Biochemist: How does a nanobody grip a site where greasy side chains sit among charged ones and exposed backbone? The target is a molybdopterin oxidoreductase from Eubacteriales, possibly just one domain.

Target: MKELICIVCPKGCHLKVDEENGCAVTGNGCPRGAEYGKNELLHPTRVLTSTVKVAGGLHRRLPVKTSAPIPKGMLFEAVRLLDEVRLEAPVKAGQVVVPNVLGTGADIVATRSMEKAR

Starting nanobody: QVQLVESGGGLVQAGGSLRLSCAASRSIDLVVRMGWYRQAPGKQRELVADIYLFGTTNYADSVKGRFTIARDNAKNTAYLQMNSLKPEDTAVYYCNAQTVGYKNEDLWGQGTQVTVSS

This is the structural model for those sequences.
Amino acid sequence: MKELICIVCPKGCHLKVDEENGCAVTGNGCPRGAEYGKNELLHPTRVLTSTVKVAGGLHRRLPVKTSAPIPKGMLFEAVRLLDEVRLEAPVKAGQVVVPNVLGTGADIVATRSMEKAR
Amino acid sequence: QVQLVESGGGLVQAGGSLRLSCAASRSIDLVVRMGWYRQAPGKQRELVADIYLFGTTNYADSVKGRFTIARDNAKNTAYLQMNSLKPEDTAVYYCNAQTVGYKNEDLWGQGTQVTVSS
């Protein structure tokens, strides 16, 4: 039996997931909580938000995110990889910074544009 | 400008082993991913294995447990250890490197033949 907190809504239901019985979920206040609890144990994923360094821009760092959720166990390595990335201005919002990050099928994309500094 | 140099291919009997190497010829933007693809006659090129800067790996199902990919970041070199080779592994193996930074690039080697006889 695993215990976790549902993050689907502000209610924060205290879920119990029985991994020995098909990941059956109890403690959920709605059907989405049951789905969340099962998926969290089987295939935990998260959207990652972070920043990367930018040369020649108005600011030194640019906000980025994953284009889709990636496996939770990969978040730390993704952040380490992003610390090594160096872009050069200009950057357009939506620009692919790292394609297919860590083989996940998701890209790291810029969430804001950045113009060249004068 | 940047060249990928593959080595280690050849002819081997089924059940045998080979080790492929791929080295980038000079410094380049950050090499976030190195790996191998293979293409047998009449087939589409397929991913065999790749490895990311800090060690995340992905393998084709057909090679899991038999092939191991590693990289030496100081040398910008990747290695593919291929054990328990089967005739189905016969193909041209292409090194691939993905860079990010000033310009995202997808670089390819010339290919090395691996032939597994029964």

Structural biologist: It has to cover the hydrocarbon while giving polar groups a partner or access to water. All structures and binding outcomes here come from computation, not experiment. Numbering is sequential along each chain, and each mutant is compared with the template, the best design so far.

Biochemist: Take F54Y in the binder's CDR2. F54 rests against the target's helical E77, R80, L81 and E84.

Structural biologist: It underperforms in silico. Y54 hydrogen-bonds to E84 but leaves E77, and binder Q98 loses its bond to target P99's backbone. The hydroxyl may displace a well-seated ring.

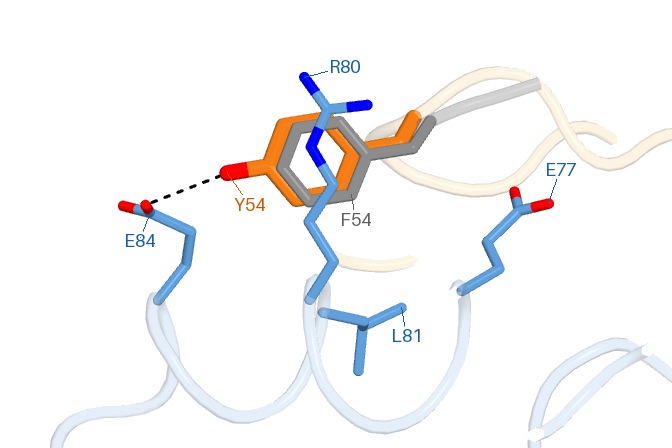
F54Y by target E77, R80, L81 and E84, with the old side chain gray, the new orange and the target blue. Dashes in these pictures mark polar contacts in a single prediction; the text follows the consensus of the predictions, so the two can differ.

Biochemist: In CDR3, N104 hydrogen-bonds to the backbone of target V96 and V97. What about N104H?

Structural biologist: Predicted affinity falls. Histidine contacts target P99 but makes neither bond, probably because its ring cannot reproduce the amide's geometry.

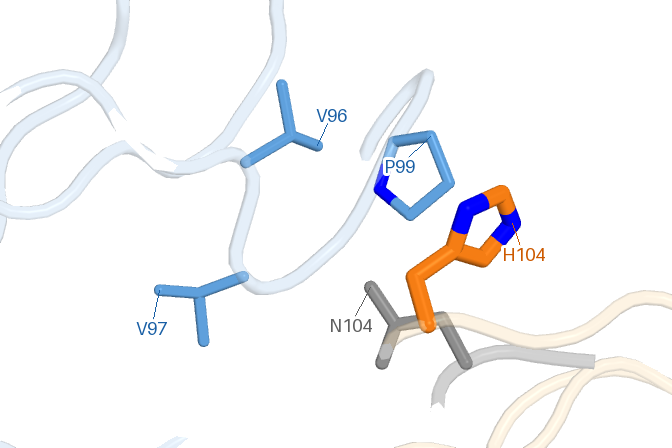
N104H beside target V96, V97 and P99.

Biochemist: And G101Y in CDR3, where glycine only grazes the target's R86 and L87?

Structural biologist: That is computed to be strongly unfavorable, with no reliable docking. The loop may need glycine's flexibility or small size.

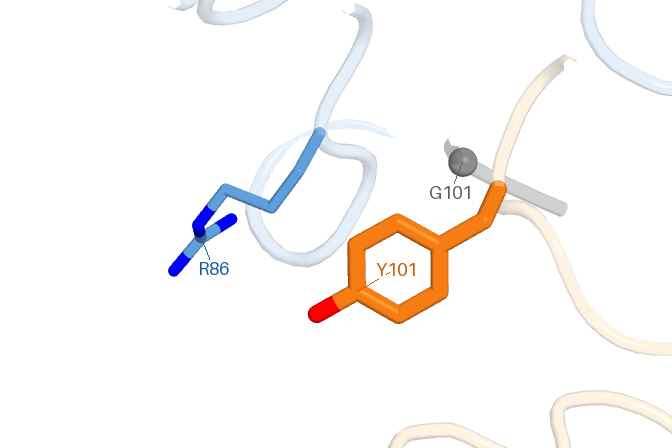
G101Y near target R86.

Biochemist: CDR1's L30 lies against target E84 and V85. How does L30M fare?

Structural biologist: Predicted affinity falls sharply, and the model cannot place the binder confidently. Methionine is also hydrophobic, so leucine's branched shape may matter.

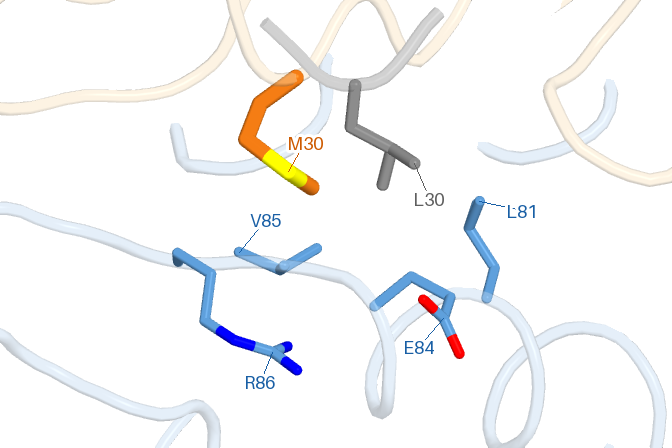
L30M among target L81, E84, V85 and R86.

Biochemist: What does F54W do to the ring that leans on the target helix?

Structural biologist: It is predicted to be highly deleterious. No dependable arrangement emerges; the indole is perhaps too bulky.

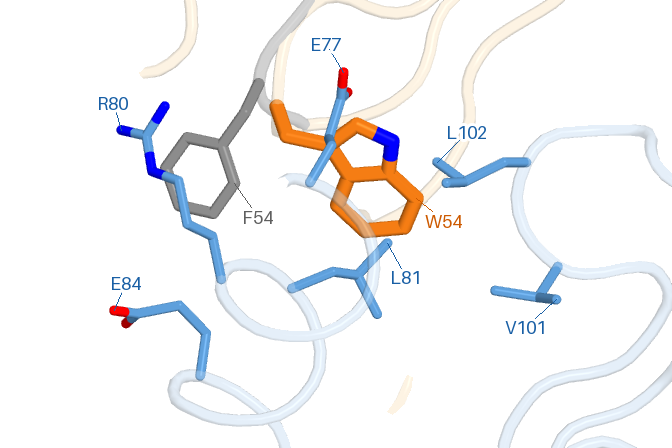
F54W laid onto the template's pose, with target E77, R80, L81, E84, V101 and L102.

Biochemist: The backbone of G55 in CDR2 hydrogen-bonds to target E77. And G55D?

Structural biologist: This mutant underperforms in silico. D55 finds no lasting contact, while binder F54 loses E77 and Q98 loses its bond to P99. Repulsion between the carboxylates is a likely cause.

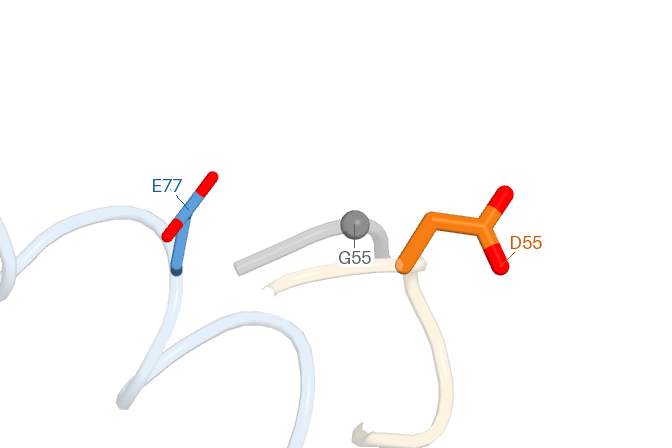
G55D near target E77.

Biochemist: Y52 in CDR2 bonds to the backbone of target N100 and G103 and packs against L102 and G103. What happens with Y52L?

Structural biologist: Predicted affinity rises, making this the template. Leucine keeps only L102, and binder T56 loses its backbone bond to E77. Those losses don't explain the gain, though a smaller residue may fit more easily.

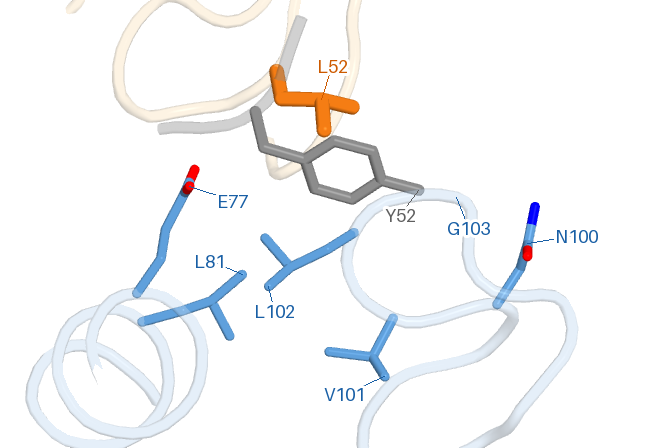
Y52L with target E77, L81, N100, V101, L102 and G103.

Biochemist: F54 now touches target R80, L81 and E84. What about F54V?

Structural biologist: It underperforms badly in silico, leaving the binder's position uncertain. Valine probably cannot span the patch. With the tyrosine and tryptophan results, that suggests a close fit to phenylalanine.

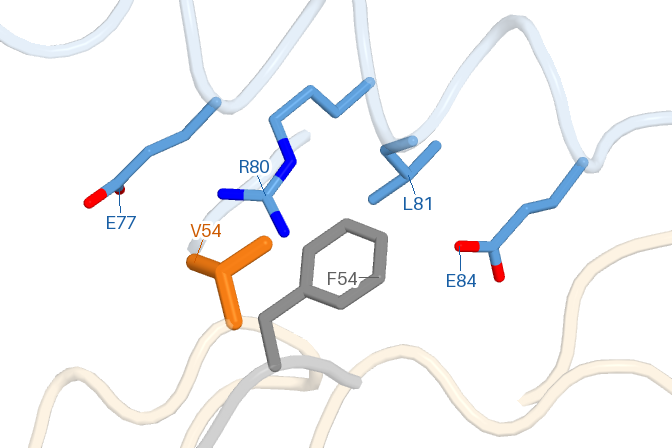
F54V facing target E77, R80, L81 and E84.

Biochemist: And L30S, at the leucine covering target E84 and V85?

Structural biologist: The replacement is computed to be very unfavorable and yields no convincing complex. Serine and methionine together suggest a need for both nonpolar bulk and the proper shape.

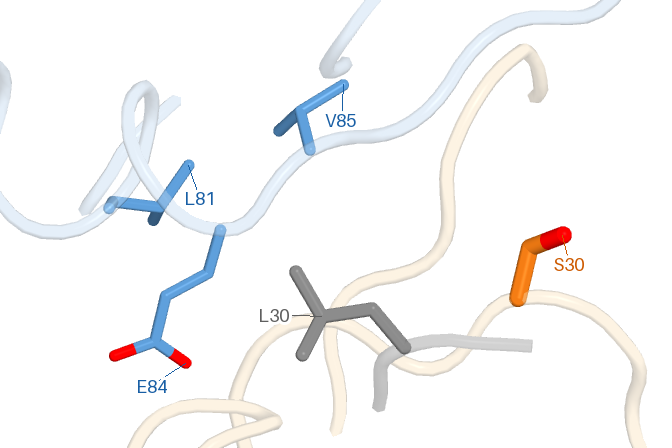
L30S near target L81, E84 and V85.

Biochemist: In this template, N104 bonds to target V96's backbone and touches P99. How does N104Q compare?

Structural biologist: It is predicted to be deleterious, although glutamine bonds to the backbone of both V96 and V97. The contacts don't account for that; the longer chain may cost more to immobilize.

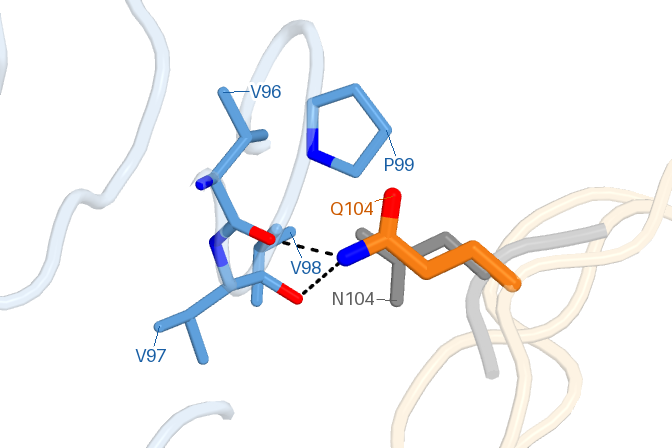
N104Q along target V96, V97, V98 and P99.

Biochemist: And N104T, replacing that same asparagine?

Structural biologist: Predicted affinity drops. Threonine retains P99 but loses the V96 bond. All the replacements here suggest that a short amide suits this backbone.

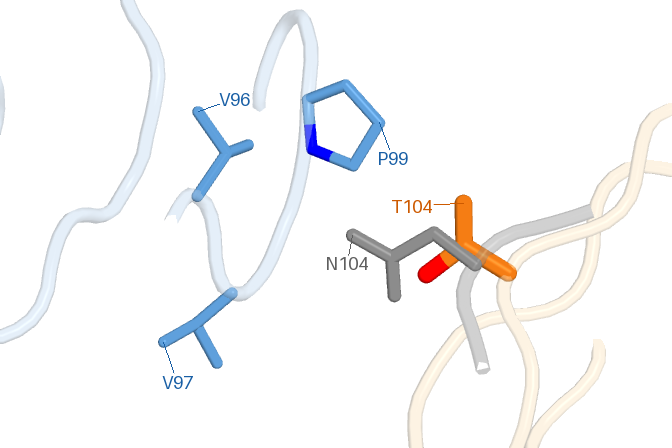
N104T beside target V96, V97 and P99.

Biochemist: T56 in CDR2 now just brushes target E77. What does T56R do?

Structural biologist: It outperforms the template in silico and takes its place. Arginine forms a salt bridge with E77 and lies against target M74, so both its charge and its long stem probably contribute.

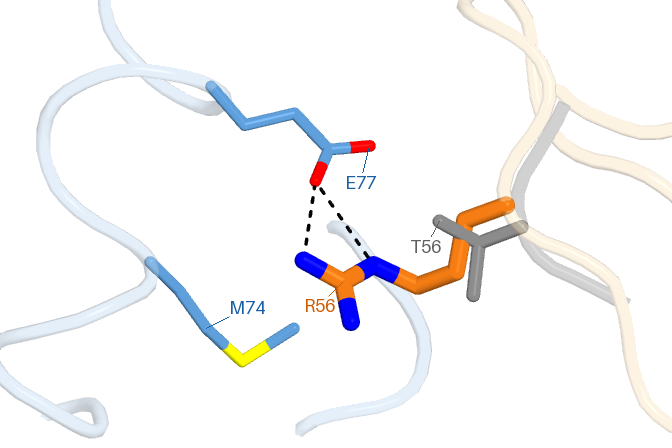
T56R with target M74 and E77.

Biochemist: Then R56S, at the arginine engaging those residues?

Structural biologist: Predicted affinity falls steeply. Serine holds no stable contact, and binder L53 loses target E84. Like threonine, it is presumably too short, and it lacks the charge.

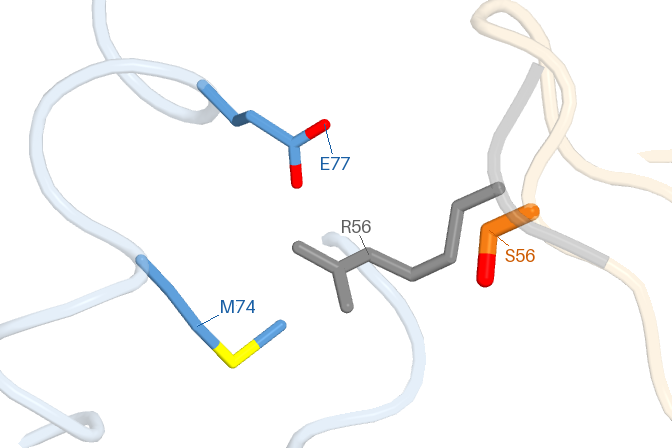
R56S near target M74 and E77.

Biochemist: Binder L52 sits against target L102. What about L52Q?

Structural biologist: That is predicted to be beneficial and becomes the template. Glutamine still contacts just L102, so the reason is unclear. A modest polar side chain may suit a spot near exposed backbone.

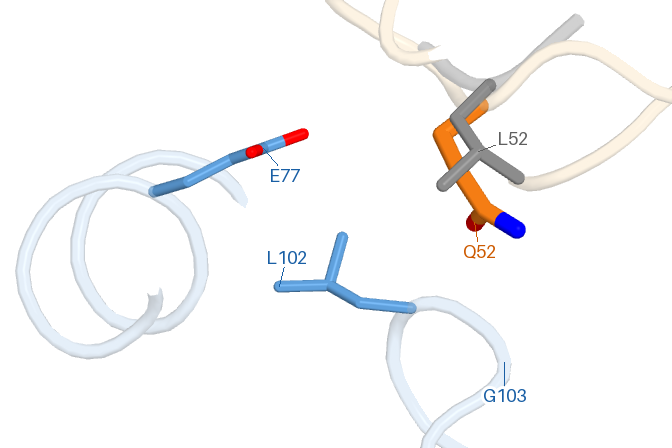
L52Q with target E77, L102 and G103.

Biochemist: And Q52R, where glutamine touches that same target leucine?

Structural biologist: It is computed to be unfavorable. Arginine keeps L102 but gains no salt bridge. Like tyrosine, it may be larger than this position comfortably holds.

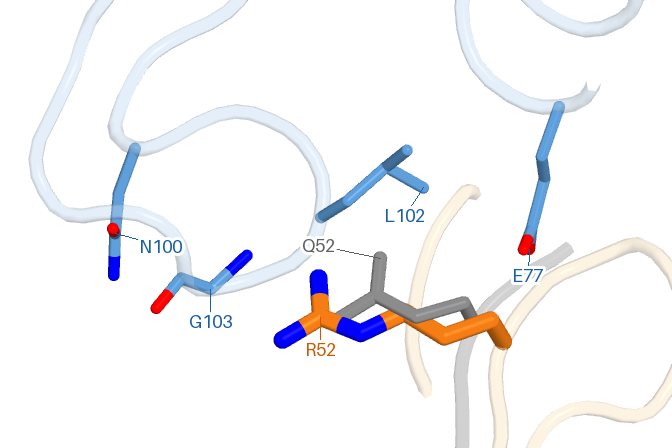
Q52R among target E77, N100, L102 and G103.

Biochemist: Q98 in CDR3 has no persistent target contact by now. How does Q98F fare?

Structural biologist: It underperforms in silico, even though the ring reaches target P99. The new contact doesn't explain the decline; the ring might disturb the loop.

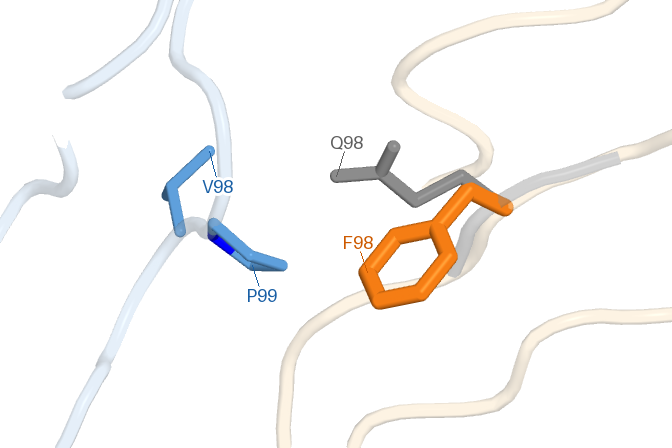
Q98F beside target V98 and P99.

Biochemist: Which design is best overall?

Structural biologist: Y52Q/T56R, which far outperforms the starting nanobody in silico and has a confidently modelled interface.

Final nanobody: QVQLVESGGGLVQAGGSLRLSCAASRSIDLVVRMGWYRQAPGKQRELVADIQLFGRTNYADSVKGRFTIARDNAKNTAYLQMNSLKPEDTAVYYCNAQTVGYKNEDLWGQGTQVTVSS

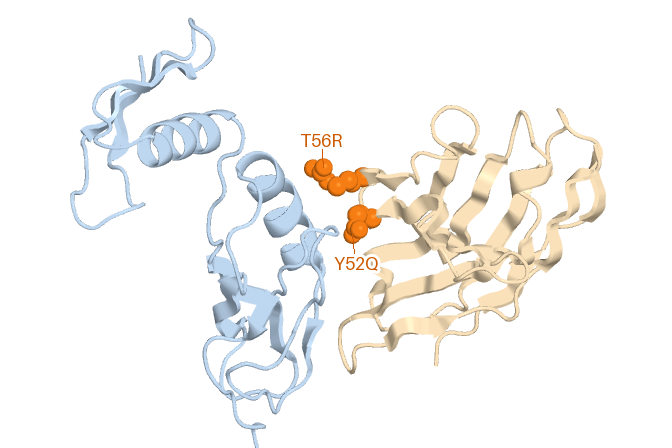
The final complex, with the target pale blue, the binder pale orange and side chains differing from the start as orange spheres.

Biochemist: So what does this target want from a binder?

Structural biologist: The predictions favor closely fitted hydrophobic residues, with binder L30 on target E84 and V85, and F54 on R80 and L81. They favor a long, positive R56 reaching target E77 and M74, a medium-sized neutral Q52 against L102, and N104's short amide at the V96 backbone. Binder V32, L53, V100 and Y102 also touch target L81, E84, V98 and E88, respectively, but remain untested.

The predictions disfavor reshaping binder positions 30, 54 or 104, an acid at 55, a short side chain at 56, large ones at 52, and aromatics at 98 or 101. An extra hydrogen bond or contact is not enough by itself to raise predicted affinity.